User: The target is a bacterial Fe2OG dioxygenase domain-containing protein, or possibly one domain of it: MHINIIDNYFNREECNQLIELYSRFKYLAEPFYNVIPLKVKDLLPKKFITKINKTTTLINKSKIDWIEVVKWPLGSYKELHYDCQKDTTKLSSITFLNDDYEGGELYFKDETVIKPRVGRAVFFDGNFYEHGVNKVNKKIRWQLTGFYE

The starting design is a 75-residue minibinder: MRIFPGSRDGNEWRFPVEYRDLLTGKLYRYDIVITLNASGEPVLDLEPVDDPSGPTFIVFDLDFLSRLARSRVPR

Predicted structure:
């Protein structure tokens, strides 16, 4: 099972820009279970799109299909799941946009838990490897999510 | 990636690693740090040792990391 962890993928200022983008376009966000995603592919500055496409090309020659900034309120979680994206989806990503909350760790079926760090990105095959997010126990968790084909 | 013999301090295990960045070829030194959370789950973190600048692109074998965590921390 191969995962790619990239520390400092976005710096703190860039992570804050993504959270601020969510706030600006919050009226377009729609709840999904216990989280609140905003689709941002058409809203992102080009520098983010270019950097992400360069990364996914390096990993497995995939390109952005879909990107979201996701608000994870206090008490939110996601149990072990596959992403169940399109058959053409080759890669998923989760980027921690903040780390000033408690809980909310990304975990995989074999009990490995990834510590949240601002700007830490994790690229993995979410259709193949079961994963989840531990309950957010304090404050709000902010995540950038991507799917690539 | 090369993982060197680790050390333990209480509920914290540290394993020095050397990793060569795929894009730049630059050698980075990190510690893999494993701690236990309130539920007793091993939590993996990475701490840079000597170069805080720029993105660090690291490929992990998750099955290897899971075995490492199990062999080095109480369950």
């Amino acid at each position: 099972m191969h995962i790619n962890i990239i520390d400092n993928y976005f710096n703190r200022e860039e992570c804050n820009q993504l959270i601020e983008l969510y706030s600006r376009f919050k009226y377009l966000a729609e709840p999904f279970y216990n989280v609140i995603p905003l689709k941002v592919k058409d809203l992102l500055p080009k520098k983010f799109i270019t950097k992400i496409n360069k990364t996914t090309t390096l990993i497995n020659k995939s390109k952005i299909d879909w990107i979201e900034v996701v608000k994870w309120p206090l008490g939110s979680y996601k149990e072990l799941h596959y992403d169940c994206q399109k058959d053409t989806t080759k890669l998923s990503s989760i980027t921690f946009l903040n780390d000033d909350y408690e809980g909310g760790e990304l975990y995989f079926k074999d009990e490995t838990v990834i510590k949240p760090r601002v700007g830490r990105a994790v690229f993995f095959d979410g259709n193949f490897y079961e994963h989840g997010v531990n309950k957010v126990n304090k404050k709000i968790r902010w995540q950038l999510t991507g799917f690539y084909e | 990636m090369r993982i060197f013999p680790g050390s333990r301090d209480g509920n914290e295990w540290r394993f020095p690693v050397e990793y060569r960045d795929l894009l730049t070829g630059k050698l980075y030194r990190y510690d893999i740090v494993i701690t236990l959370n309130a539920s007793g789950e091993p939590v993996l973190d990475l701490e840079p040792v000597d170069d805080p600048s720029g993105p660090t692109f690291i490929v992990f074998d998750l099955d290897f990391l899971s075995r490492l965590a199990r062999s080095r921390v109480p369950r």

How does it sit?

Advisor: Every structure and binding change here is a computational prediction, unconfirmed by measurement. The binder's fourth strand pairs with the target's backbone at V113 and K115, and its fifth at I3 and I5. Binder D45 forms salt bridges with target K115, R117 and R120, while a binder helix lies beside target D110 and E111.

User: The first variant has M to L at position 1, E to Q at 41, V to T at 59 and D to K at 61. Binder M1 has no lasting contact, E41 rests on target V113, V59 on target H2, and D61 grazes target M1. What happens?

Advisor: The modelled interaction gets stronger, making this the baseline. Q41 hydrogen-bonds to target N134, T59 adds a hydrogen bond to target N4, and K61 lies against H2. The new polar contacts may help, but no substitution can be credited alone.

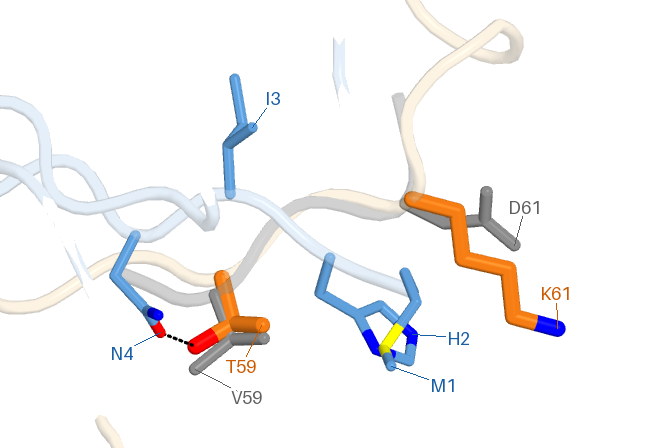
V to T at 59 and D to K at 61 near target H2 and N4, with old side chains gray, new ones orange and target residues blue. These views use one predicted model apiece and draw its polar contacts as dashes; a bond that most other predictions lack is treated as absent in the text.

User: What about L to M at position 62? This loop leucine nestles against target I3, F108, D110 and Y129.

Advisor: It comes out behind in the prediction, so the baseline stays. Methionine reaches the same residues, though binder N37 and Q41 lose their hydrogen bonds. Its flexible chain may suit this largely hydrophobic patch less well.

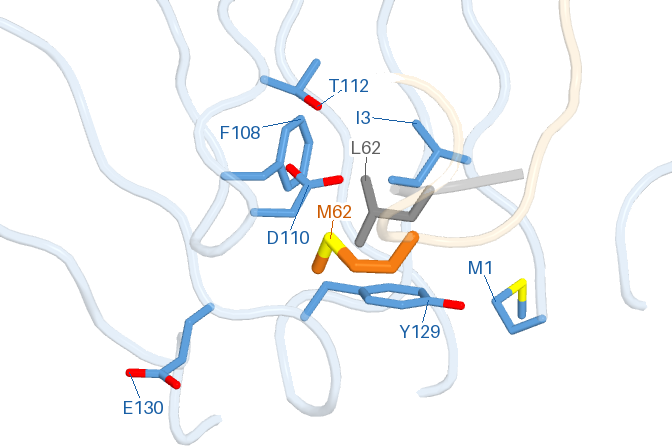
L to M at 62, by target I3, F108 and Y129.

User: And T to V at position 56 with F to M at 57? In this loop, T56 makes a backbone hydrogen bond with target D7, and F57 touches target N4, I6 and I59.

Advisor: The pair is predicted to stabilize the complex and is carried forward. V56 only brushes the target, while M57 keeps phenylalanine's partners and also reaches target L58. A pliable side chain may fit better between the target's strand and helix, though neither substitution is isolated.

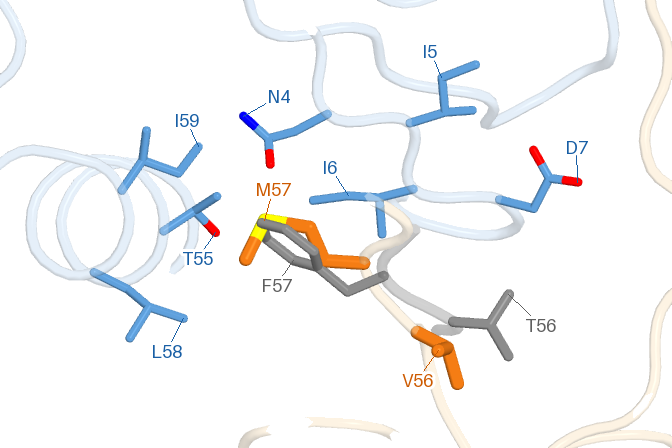
T to V at 56 and F to M at 57, by target I6, D7, L58 and I59.

User: Take Q to F at position 41 and L to F at 62. Q41 hydrogen-bonds to target N134; L62 bonds through its backbone to target M1 and T112 and contacts I3, F108, T112 and Y129.

Advisor: The modelled interaction gets weaker, and neither is kept. F41 leans on target E111 and cannot supply glutamine's hydrogen bond, while F62 loses T112. Either loss could matter.

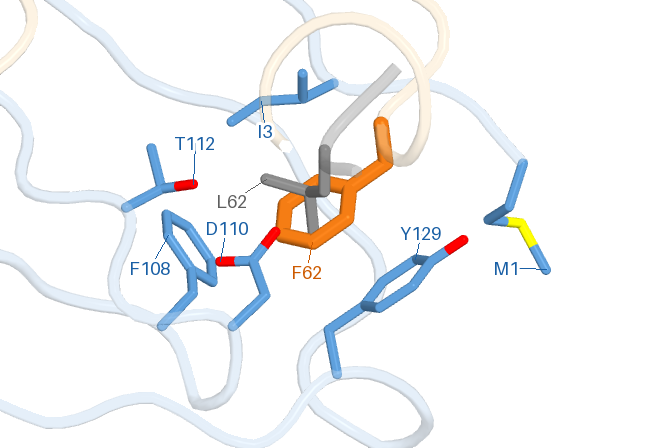
L to F at 62, by target I3, F108, T112 and Y129.

User: Binder R70, in the helix, hydrogen-bonds to target D110's backbone and forms a salt bridge with E111. What does R to F at position 70 do?

Advisor: It is predicted to be strongly deleterious and is dropped. Phenylalanine only skims those residues. With no charge or hydrogen-bond donor, it probably offers this acidic loop little.

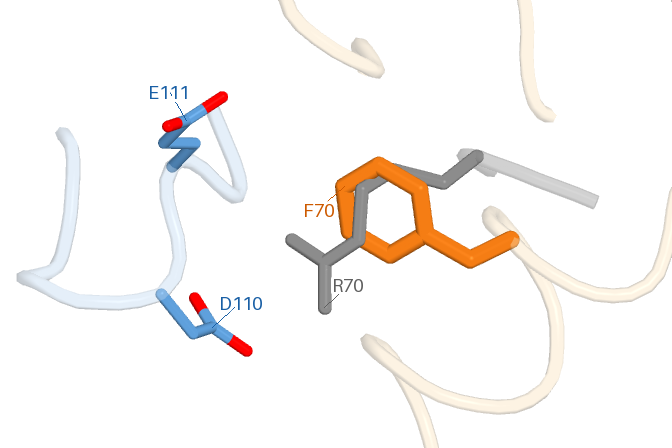
R to F at 70, by target D110 and E111.

User: Suppose it is R to K at position 70, with F to H at 60. Strand residue F60 pairs with target I3's backbone and covers I5.

Advisor: That comes out far behind in the prediction, leaving the baseline unchanged. K70 keeps the salt bridge but loses the bond to D110, and the smaller, more polar H60 leaves I5. Charge alone may not replace arginine, although histidine could equally be responsible.

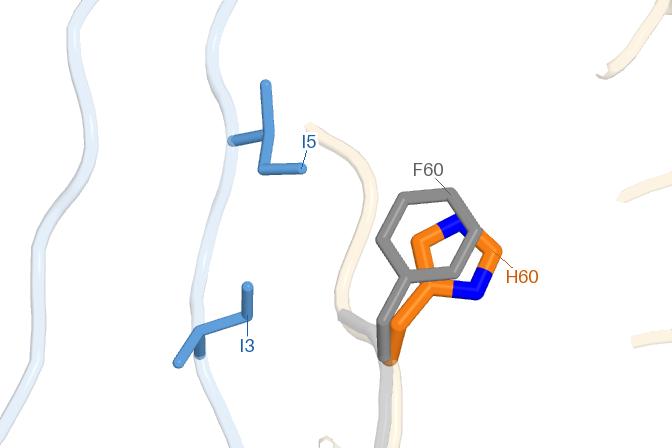
F to H at 60, by target I3 and I5.

User: How does M to L at position 57 fare? The methionine touches target N4, I6, L58 and I59.

Advisor: It is predicted to destabilize the complex greatly, so methionine stays. Leucine retains N4 and I6 but misses L58 and I59. Reaching the target's helix seems to need a longer side chain.

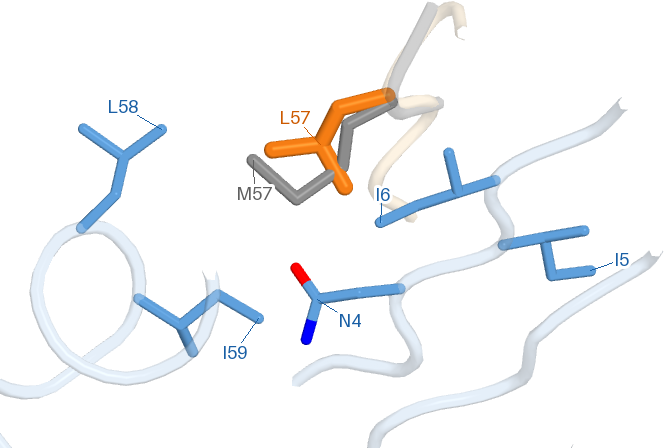
M to L at 57, by target I6, L58 and I59.

User: What of L to P at position 62, where leucine has its hydrophobic contacts and backbone bonds to target M1 and T112?

Advisor: The modelled interaction gets much weaker, and leucine remains. Proline touches only target Y129. It lacks a backbone NH and restricts the loop, which plausibly explains the lost hydrogen bonds.

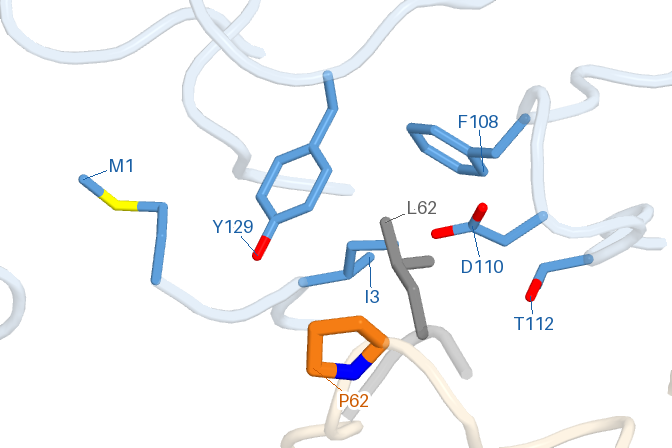
L to P at 62, by target M1, I3, T112 and Y129.

User: Consider F to Y at position 60, which covers target I5, and L to I at 62, which sits in that same patch.

Advisor: Together they are predicted to be very harmful and are discarded. Y60 keeps phenylalanine's contacts, but I62 loses target M1 and T112. Branching next to the backbone may distort the loop, though a cost from tyrosine's hydroxyl cannot be excluded.

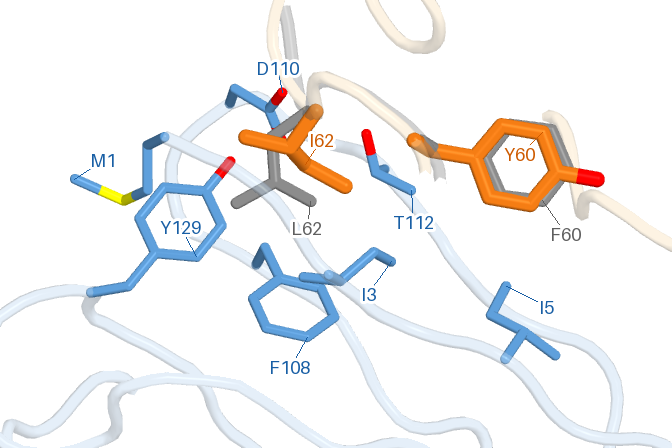
F to Y at 60 and L to I at 62, by target I3, I5, F108 and T112.

User: Now L to Y at position 46 and R to N at 70? Strand residue L46 touches target I5 and bonds through its backbone to R120, while R70 holds target D110 and E111.

Advisor: This variant falls far behind in the prediction and is set aside. Y46 preserves leucine's contacts, whereas the short, neutral N70 makes no lasting ones. That points to the missing arginine without clearing tyrosine.

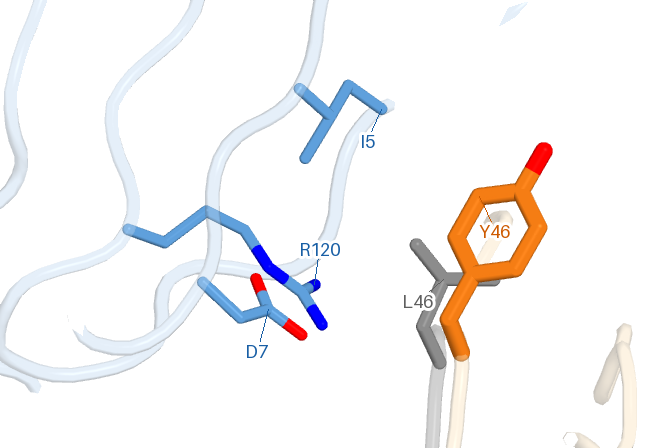
L to Y at 46, by target I5, D7 and R120.

User: And D to S at position 45 with F to E at 60? D45 touches target K115 and forms salt bridges with R117 and R120; F60 covers target I5.

Advisor: They are predicted to be severely deleterious, so the baseline holds. No reliable binding arrangement emerges, so new contacts cannot be read. Removing an acid from a basic patch and placing one beside hydrophobic residues could both be costly.

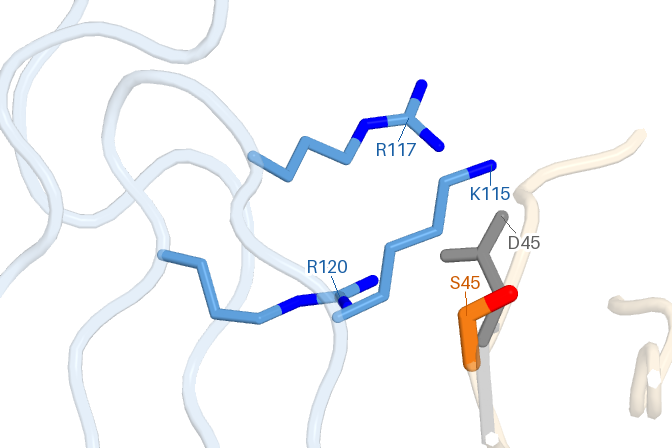
D to S at 45, by target K115, R117 and R120.

User: Binder L44 pairs with the backbone of target V113 and K115. What about L to I at position 44?

Advisor: It is predicted to be beneficial and enters the baseline. Isoleucine preserves the pairing and adds side-chain contact with V113. That packing, along with isoleucine's preference for strands, is the likely reason.

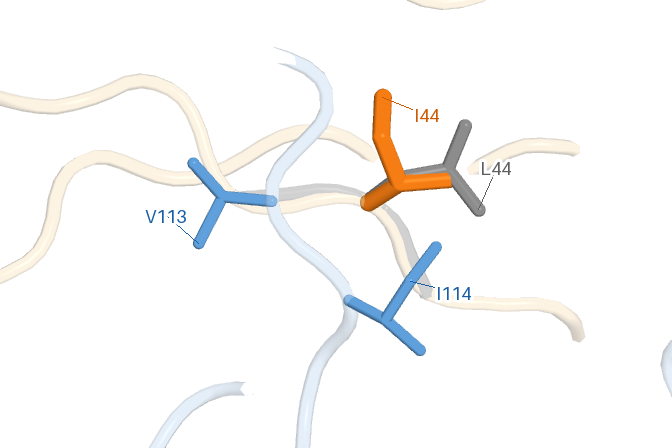
L to I at 44, by target V113 and I114.

User: What follows from Q to R at position 41 with L to M at 62? Q41 bonds to target N134, and L62's partners include target M1 and T112.

Advisor: The modelled interaction gets far weaker, and both are rejected. R41 trades N134 for a salt bridge with target E111, while M62 loses M1 and T112. Methionine also trails on its own, so it probably contributes.

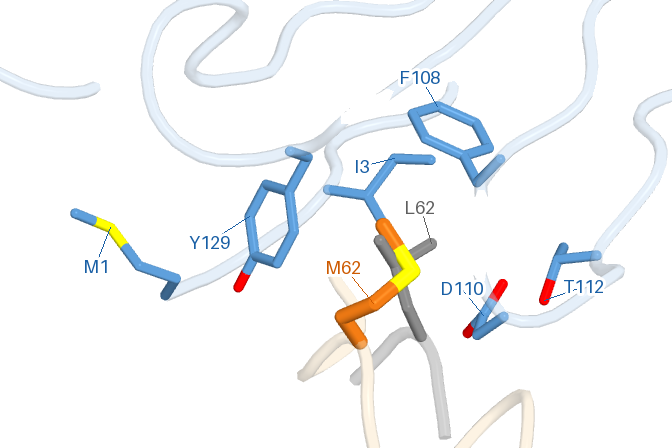
L to M at 62, by target M1, I3, F108 and T112.

User: Take L to W at position 23, V to P at 43, D to N at 45 and I to F at 58. Binder L23 touches target L58, V43 touches V113 and K115, D45 bridges to R117 and R120, and binder I58 pairs with target I5.

Advisor: The set is predicted to destabilize the complex heavily and is not kept. W23 and F58 retain their contacts, but P43 loses K115, and N45 has only a hydrogen bond to R120 in place of the salt bridges. The lost charge and a proline within a strand are both plausible causes.

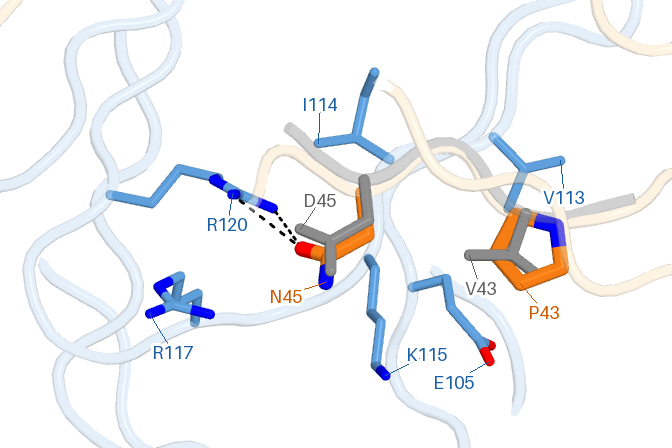
V to P at 43 and D to N at 45, by target V113, K115, R117 and R120.

User: How about I to V at position 44 with S to D at 53? I44 lies against target V113, while loop residue S53 has no lasting contact.

Advisor: This comes out well behind in the prediction, so the baseline stands. V44 keeps the backbone pairing but loses the side-chain contact, and D53 stays clear of the target. Valine may be too short, though it is not tested alone.

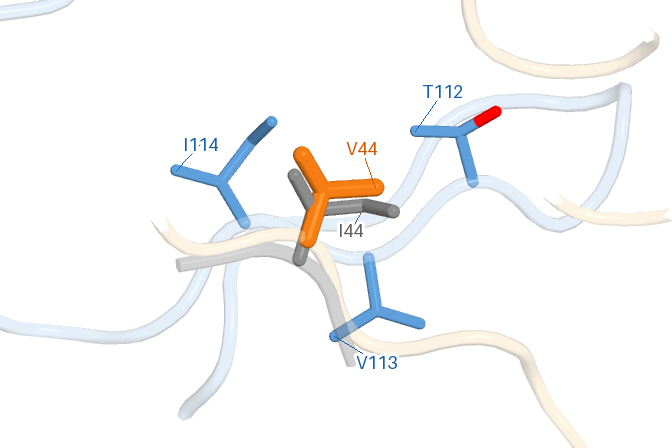
I to V at 44, by target T112, V113 and I114.

User: Another variant has N to Q at position 37, F to N at 60, L to R at 62 and D to M at 63. N37 bonds to target E105, F60 and L62 cover the patch around target I3 and I5, and D63 bonds through its backbone to target D110 despite their like charges. What happens?

Advisor: It is predicted to be highly harmful and is dropped. The model finds no dependable placement for the binder. Polar residues at 60 and 62 probably suit the hydrophobic surface poorly, but the causes cannot be separated.

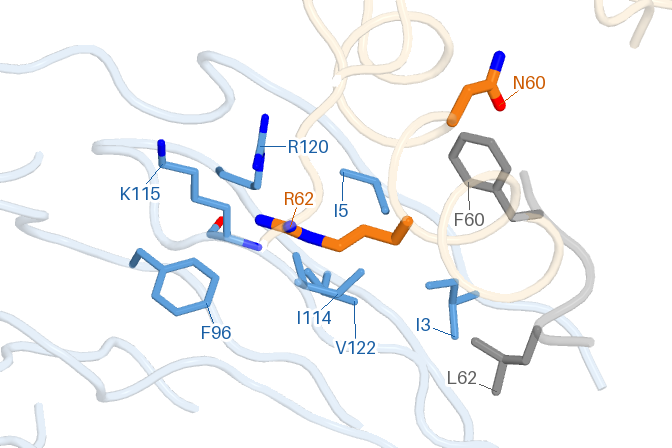
F to N at 60 and L to R at 62, overlaid on the earlier design's pose, by target I3, I5, F96 and I114.

User: And L to P at position 22 with S to D at 53? Neither loop residue has a lasting target contact.

Advisor: The pair is predicted to be helpful and becomes the baseline. Both stay off the target, while binder Q41 gains contact with target V113 and D63 is no longer close to D110's charge. The contacts do not clearly explain the gain; proline might stiffen its loop. D53's presence here also suggests valine was the earlier liability.

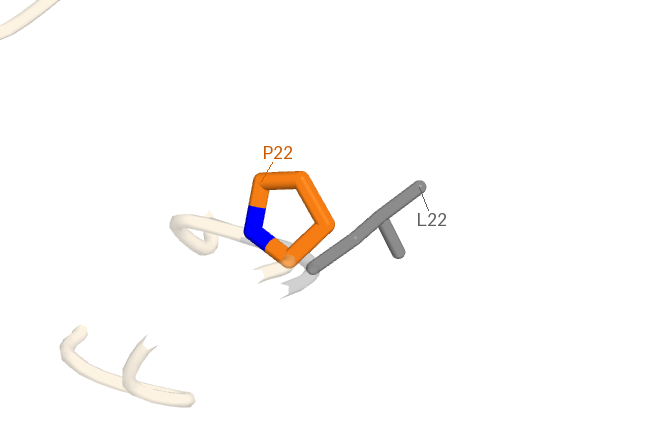
L to P at 22, with no target residue near enough to draw.

User: What about E to L at position 47, a strand residue that just grazes target R117?

Advisor: It is predicted to be deleterious, so glutamate stays. Leucine also only grazes R117, and binder D63 again sits near target D110. Losing a negative charge near the basic patch may be the cost.

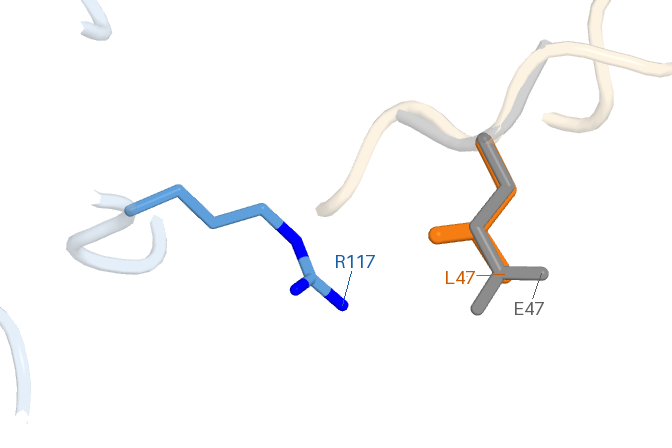
E to L at 47, by target R117.

User: Which design is best overall, and what does this target want?

Advisor: The baseline with P22 and D53, which also carries L1, Q41, I44, V56, M57, T59 and K61, comes out far ahead of the start in the prediction: LRIFPGSRDGNEWRFPVEYRDPLTGKLYRYDIVITLNASGQPVIDLEPVDDPDGPVMITFKLDFLSRLARSRVPR

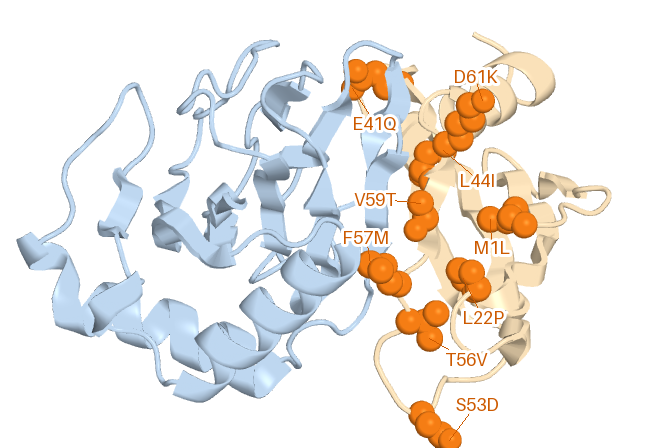
The whole final complex, target pale blue and binder pale orange, with side chains that differ from the start as orange spheres.

The predictions favor two binder strands paired with the target's backbone, around V113 to K115 and I3 to I5. They favor isoleucine at binder position 44 against target V113, long, flexible methionine at 57 toward target I59, and hydrophobic F60 and L62 over target I5 and I3. They also favor complementary charges, with acidic D45 and E47 by the target's basic patch and R70 at target D110 and E111. Polar Q41 and T59 add hydrogen bonds, though their individual value is uncertain.

They disfavor shorter side chains at 44 and 57, polar ones at 60, removing the acids at 45 and 47, and every tested replacement for L62 or R70, although several of these appear only in combination.